# Fitting a minibinder to a GNAT acetyltransferase

The binder covers a two-part surface on its target, a GNAT family N-acetyltransferase from Campylobacterales. One part is a helix that presents tyrosines beside small side chains. The other is a stretch of strands and loops where lysines and arginines mix with hydrophobic residues. Every structure and binding outcome here comes from computation rather than experiment.

Target sequence: MIEKTYAYDVQALHQIEQEVFLNEPFALSQASFYYHVKKGMLYKAVLDGVIVGYILWLRRKNSYRLYSLAIKPEYRGQNIASQLLSESLKMLDKHTFTLEVRKSNSKAIALYEKFGFKIKKELNSYYDNEDGLWMKLER

Starting binder, 84 residues: MDLIFEFYFTLDGKDFRAEVYRFIDDDGDDFYAVILENLNDDGKRLFDYLDVDLDDEQLKEAAKEFALIFAKYMSDDKRVYSIN

This is the structural model for those sequences.
């Protein structure tokens, strides 16, 4: 179900990103997906031969940053985001993980807290119309 | 945010400028972004983050590879900015 990505996945991945993050300030370009398929920690969720979600981690010197986690709207509520997090974290070889999330996104915050992420900082006006939260996991 | 190096190249008859910036987060971790500009198309720009677990030579190679990949796909009329 959770798998590495290939260049032939890029159109499907980018379509999910556009559907999920329409008008978001940190949307990924198609070119970004091509780069991260080749060089990054980009994993897909596949259900019945269909890509239904993805997770992208950015490697840092001492940590990984969760940059994007997206699930097709019609496939939400099936623990796919939880599986993407769980499986990708097993593959990452560092002890510190960070992310930014909209303060209003209580479902995402609850998911991250379930995995042990803790809110460490508020990010004033990080998103166009609201504050963000910076969360950190140390294992 | 500091500009650490830049370079120019031509791909398919189009001229590009790539700029590499260094950022330091609150935990003291470095990360890098590349801004790519198509000089022939009214300065359209695209950027994204690089893998930051790289020494200086690896960073230059990654930035060049990033720039070539992005330049290849910037020729599409549907190019967009990638913002952090």
């Amino acid at each position: 179900m959770i798998e590495k990505t290939y260049a032939y996945d890029v159109q499907a991945l980018h379509q999910i990103e556009q559907e999920v993050f329409l008008n978001e300030p940190f949307a990924l370009s198609q070119a970004s997906f091509y780069y991260h398929v080749k060089k990054g920690m980009l994993y897909k969720a596949v259900l019945d031969g269909v890509i239904v979600g993805y997770i992208l981690w950015l490697r840092r010197k001492n940590s990984y940053r969760l940059y994007s986690l997206a699930i097709k709207p019609e496939y939400r509520g099936q623990n796919i985001a939880s599986q993407l997090l769980s499986e990708s974290l097993k593959m990452l070889d560092k002890h510190t993980f960070t992310l930014e999330v909209r303060k209003s996104n209580s479902k995402a915050i609850a998911l991250y807290e379930k995995f042990g992420f803790k809110i460490k900082k508020e990010l004033n006006s990080y998103y166009d119309n609201e504050d963000g939260l910076w969360m950190k996991l140390e294992r | 945010m500091d500009l650490i190096f830049e370079f120019y190249f031509t791909l398919d008859g189009k001229d590009f400028r790539a700029e590499v910036y260094r950022f330091i987060d609150d935990d003291g971790d470095d990360f890098y972004a590349v801004i790519l500009e198509n000089l022939n198309d009214d300065g359209k720009r695209l950027f994204d983050y690089l893998d930051v677990d790289l020494d200086d030579e690896q960073l230059k190679e990654a930035a060049k590879e990033f720039a070539l990949i992005f330049a290849k796909y910037m020729s599409d009329d549907k190019r967009v900015y990638s913002i952090n």

Each round makes one swap in the parent, the best design so far, and compares the variant with it.

## The binder's helix and a loop between strands

Problem 1. Binder Ala62 sits in the helix. Its contacts are unknown because the starting design cannot be placed reliably on the target. How does predicted affinity change with Ala62Leu?

Solution. Predicted affinity falls, so alanine stays. The variant has no reliable placement either, leaving no contacts to explain the result.

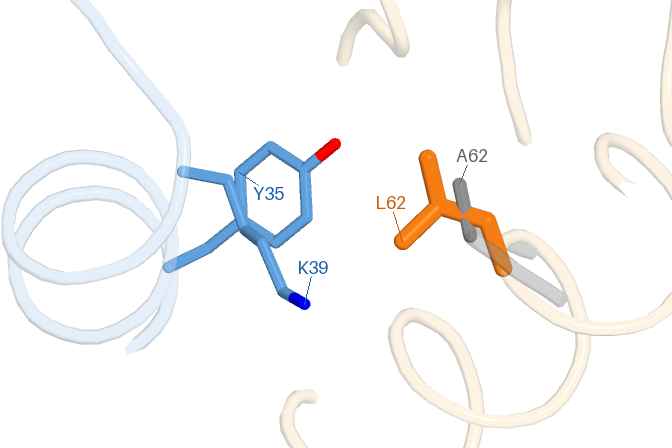
Ala62Leu near target Tyr35 and Lys39, with the old side chain gray, the new one orange and target residues blue. These views use one predicted model apiece and draw its polar contacts as dashes; the text follows the consensus of the predictions, so the two can differ.

Problem 2. Binder Asp27 lies in a loop, its partners likewise unknown. Does Asp27Glu cost us anything in predicted binding?

Solution. No, it gains predicted binding, and the variant becomes the parent. The complex now has a defined arrangement, with Glu27 resting against target Thr96, Trp134 and Lys136 and forming a salt bridge to that lysine. The extra methylene probably supplies useful reach, despite the like charge of target Glu138 nearby.

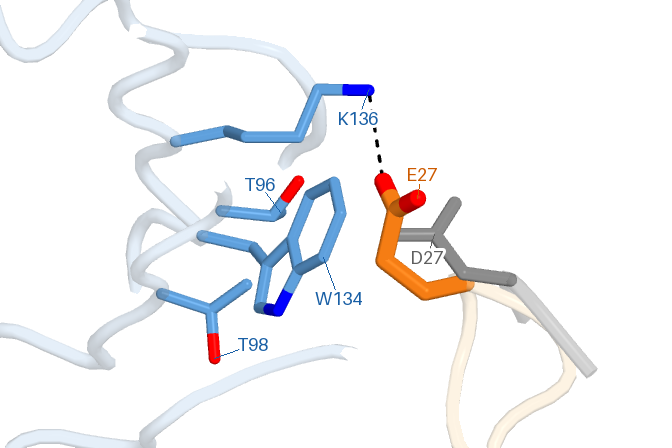
Asp27Glu with target Thr96, Thr98, Trp134 and Lys136.

## Along the target's helix

Problem 3. Binder Asp48, in the fourth strand, hydrogen-bonds to target Ser32. Does Asp48Ile improve modelled binding?

Solution. No, it is a large predicted regression, and the binder loses its defined placement. Isoleucine's side chain cannot hydrogen-bond, which suggests that this spot needs a polar partner.

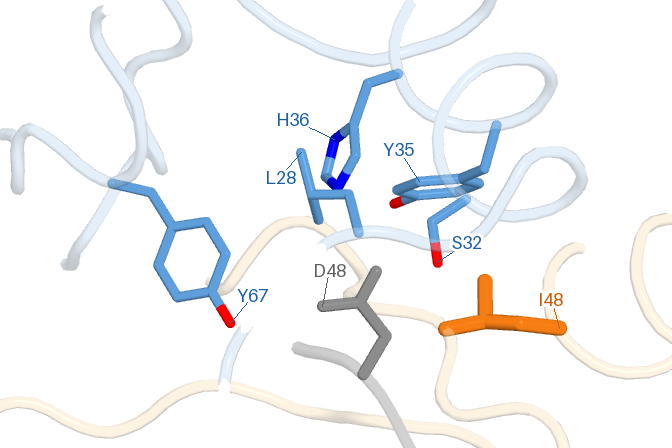
Asp48Ile among target Ser32, Tyr35, His36 and Tyr67.

Problem 4. Tyr73, on the binder's helix, lies against target Ala31 and Tyr34. With Tyr73Val, would the binder be expected to hold on more firmly?

Solution. No, far less firmly, by prediction, and no dependable complex emerges. Valine is short, lacks a flat ring and suits helices poorly, any of which could contribute.

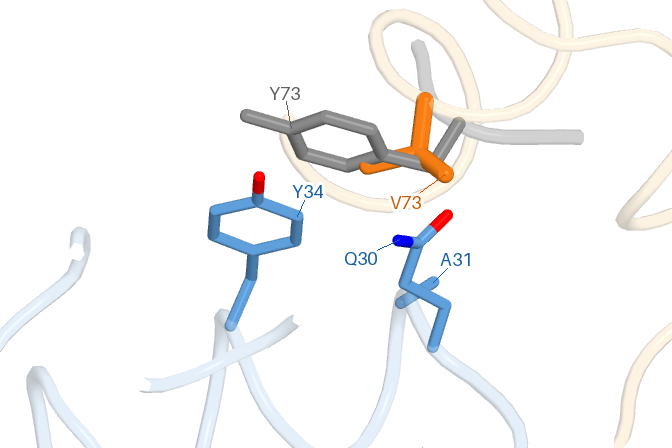
Tyr73Val beside target Gln30, Ala31 and Tyr34.

Problem 5. Tyr73Trp enlarges the binder ring that meets target Ala31 and Tyr34. Describe the change in predicted affinity.

Solution. Predicted affinity falls, and the binder's position becomes uncertain. Aromatic character alone seems insufficient, perhaps because the double ring is too bulky here.

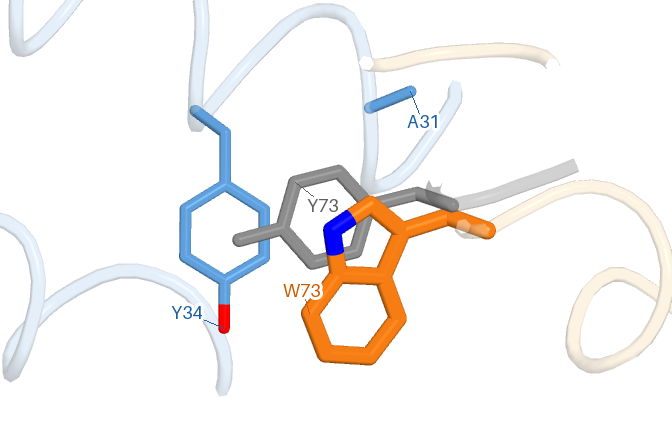
Tyr73Trp with target Ala31 and Tyr34.

Problem 6. Binder Phe70, about one helical turn away, touches target Ala31, Ser32 and Tyr35. Does Phe70Trp cost any computed binding?

Solution. Yes, computed binding weakens, and the new contacts cannot be assigned with confidence. Phenylalanine may already fill the available space against the target's helix.

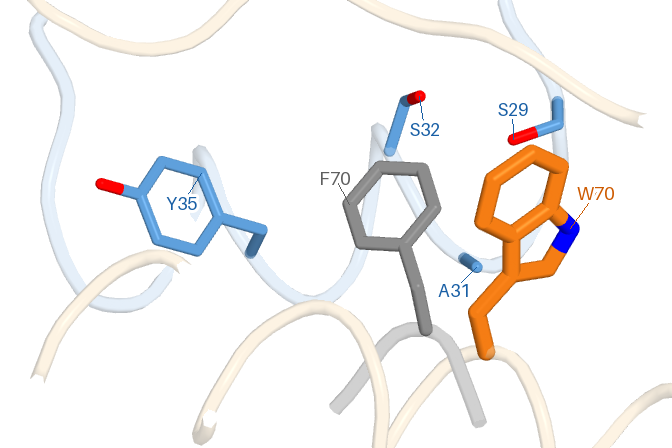
Phe70Trp near target Ser29, Ala31, Ser32 and Tyr35.

Problem 7. Ile69, also on the binder's helix, nestles against target Tyr34 and Tyr35. Is Ile69Lys a predicted improvement?

Solution. No, predicted binding regresses sharply, with no trustworthy placement. Lysine probably forfeits snug hydrophobic contact with the two rings, and it may bring a positive charge close to target Lys38.

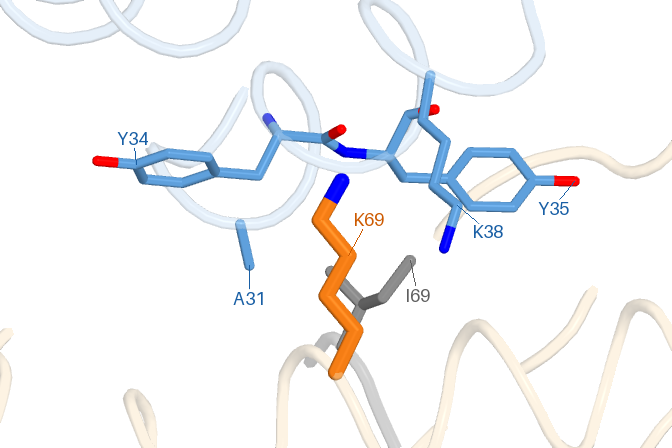
Ile69Lys, laid onto the parent's pose, with target Ala31, Tyr34, Tyr35 and Lys38.

Problem 8. Tyr73Met replaces the binder ring facing target Ala31 and Tyr34 with a flexible, nonpolar chain. Would the modelled grip be firmer?

Solution. No, the modelled grip is much weaker, and the complex is poorly defined. Hydrophobicity apparently cannot stand in for a rigid, flat side chain here.

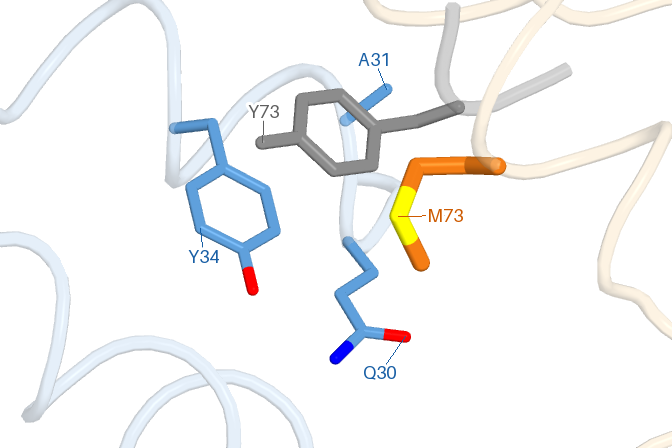
Tyr73Met alongside target Gln30, Ala31 and Tyr34.

## Across the target's strands, loop and helix

Problem 9. Binder Tyr49, in the fourth strand, leans on target Leu58 and Tyr67. What happens to predicted affinity with Tyr49Thr?

Solution. Predicted affinity drops, and the binder no longer settles convincingly. Threonine generally suits strands, but it is probably too short to span these two target residues.

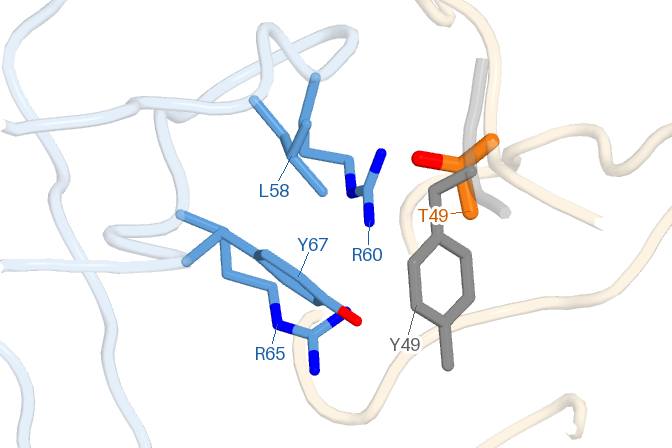
Tyr49Thr with target Leu58, Arg60, Arg65 and Tyr67.

Problem 10. Ile69Val trims one carbon from the binder side chain touching target Tyr34 and Tyr35. Is there a cost in predicted binding?

Solution. Yes, some predicted binding is lost, along with a reliable placement. Together with the lysine result, this suggests that the position needs both a nonpolar surface and enough bulk to meet the tyrosines.

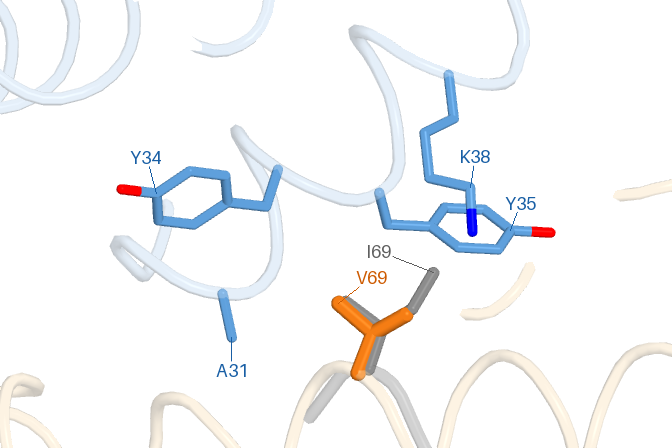
Ile69Val near target Ala31, Tyr34, Tyr35 and Lys38.

Problem 11. Binder Asp29, in the third strand, touches target Arg60 and Asn62. It also hydrogen-bonds to the backbones and side chains of target Asn62 and Ser63. Does Asp29Ser improve computed binding?

Solution. No, computed binding regresses a long way, and the arrangement becomes unclear. Serine can hydrogen-bond, but one short, neutral hydroxyl is unlikely to replace a carboxylate's hold on this loop.

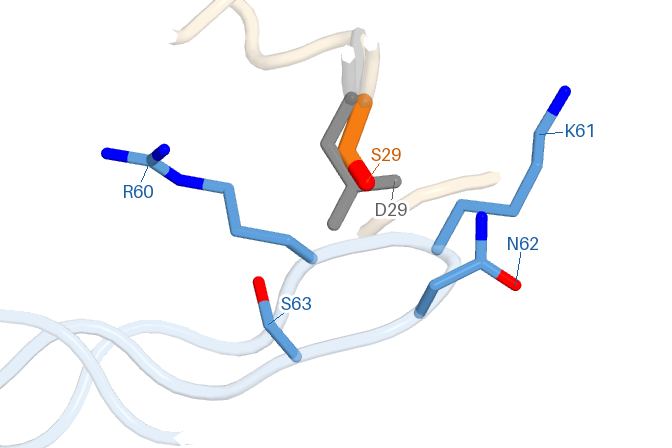
Asp29Ser, overlaid on the parent's pose, with target Arg60, Lys61, Asn62 and Ser63.

Problem 12. Tyr73Gln offers a polar amide where the binder's tyrosine meets target Ala31 and Tyr34. Would the binder be predicted to hold more tightly?

Solution. No, the predicted hold is far looser, with no dependable contacts to inspect. Like valine and methionine, glutamine lacks a ring, which may be their shared weakness.

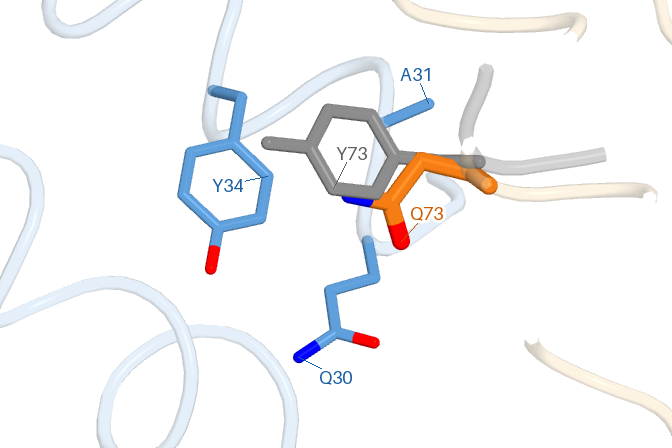
Tyr73Gln next to target Gln30, Ala31 and Tyr34.

Problem 13. Asp29Leu puts a similarly branched but nonpolar side chain where the binder hydrogen-bonds to target Asn62 and Ser63. Describe the effect on predicted affinity.

Solution. Predicted affinity falls, and the placement is again uncertain. Both swaps at this position point to a need for the carboxylate, although the contacts do not explain why leucine costs less than serine.

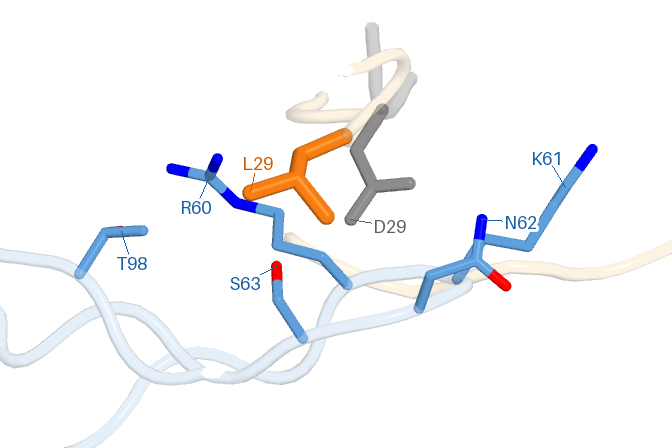
Asp29Leu, placed on the parent's pose, with target Arg60, Lys61, Asn62 and Ser63.

Problem 14. The parent still carries only Asp27Glu, and its Tyr73 rests on target Ala31 and Tyr34. Does Tyr73His cost us any predicted binding?

Solution. No, predicted binding gains greatly, and this variant becomes the parent. His73 touches the same two residues. Elsewhere, binder Asp48 gains contact with target Tyr67, and binder Asp51 with target Tyr35. Binder Asp29 gives up its contact with target Arg60 and its hydrogen bonds to target Ser63.

A compact ring may preserve the local fit while letting the binder settle differently. That reading is consistent with the losses for both the larger tryptophan and the ringless side chains.

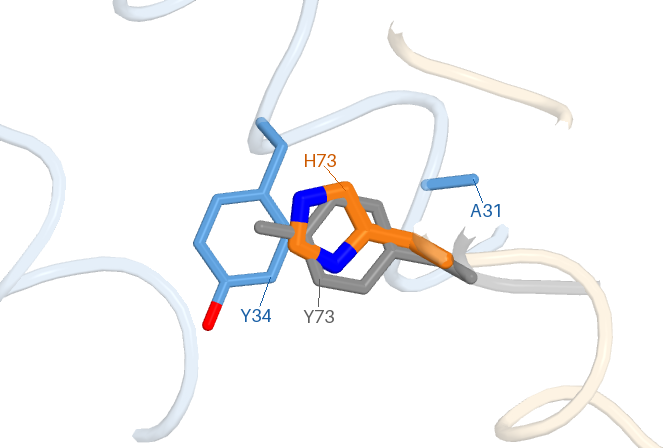
Tyr73His with target Ala31 and Tyr34.

## Around target Trp134

Problem 15. Binder Asp26, in a loop, forms a salt bridge with target Lys121 and touches target Trp134. Does Asp26Leu represent an improvement in modelled binding?

Solution. Yes, modelled binding improves, and the swap joins the parent. The salt bridge is gone, but Leu26 lies against both Lys121 and Trp134. Nonpolar contact with the tryptophan and the lysine's hydrocarbon stem plausibly outweighs the lost charge pair.

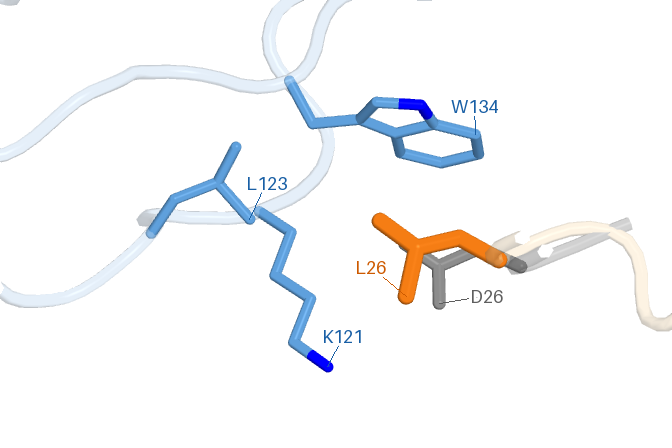
Asp26Leu beside target Lys121, Leu123 and Trp134.

Problem 16. Binder Glu27 now contacts target Trp134 and Lys136, with a salt bridge to the latter. With Glu27Gln, would the binder be expected to hold more firmly?

Solution. No, it is predicted to hold about as firmly as before, so the parent keeps glutamate. Gln27 trades those contacts for one with target Thr96, while binder Asp29 regains a hydrogen bond to target Ser63. These gains may offset the losses, and length may matter more than charge at position 27.

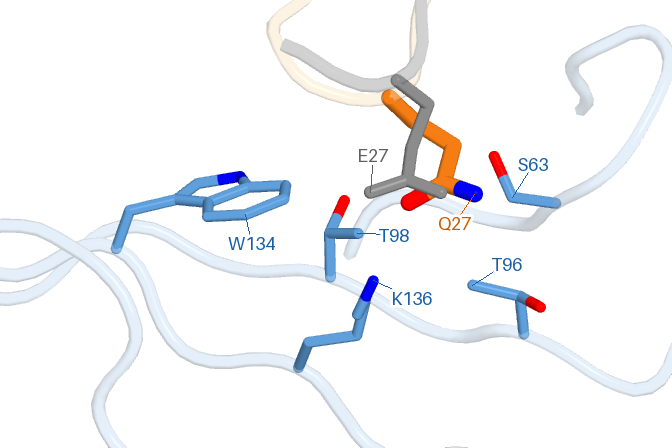
Glu27Gln with target Ser63, Thr96, Trp134 and Lys136.

## The interface as a whole

The best design carries Asp26Leu, Asp27Glu and Tyr73His. Its predicted binding is far better than that of the starting design, and its interface is modelled with confidence.

Final binder: MDLIFEFYFTLDGKDFRAEVYRFIDLEGDDFYAVILENLNDDGKRLFDYLDVDLDDEQLKEAAKEFALIFAKHMSDDKRVYSIN

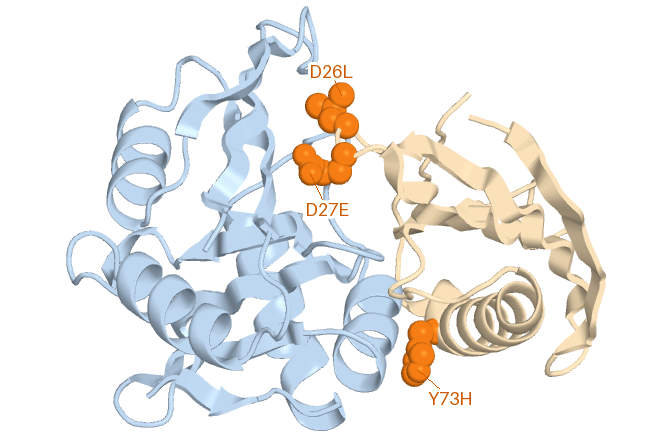
The final complex, with the target pale blue, the binder pale orange and the side chains changed by Asp26Leu, Asp27Glu and Tyr73His as orange spheres.

Against the target's helix, the predictions favor closely sized binder side chains: isoleucine at 69, phenylalanine at 70 and a compact histidine ring at 73. Together they cover target Ala31, Ser32, Tyr34 and Tyr35. Tryptophan at 70 or 73, a ringless residue at 73, and a shorter or positively charged residue at 69 all fare worse, as does leucine at 62 in the starting design.

On the binder's strands, the predictions favor keeping two carboxylates: Asp48 for hydrogen bonds to target Ser32, His36 and Tyr67, and Asp29 for those to target Asn62. Nonpolar replacements at either site are best avoided, as are serine at 29 and threonine in place of binder Tyr49, whose large side chain reaches target Leu58 and Tyr67. Binder Asp25, Asp53, Glu65 and Arg79 add modelled salt bridges, though no round tests their value.

Near target Trp134, the predictions favor nonpolar leucine at binder position 26 and a polar side chain longer than aspartate at 27. Even among the target's lysines, reach and fit appear to count for as much as opposite charge.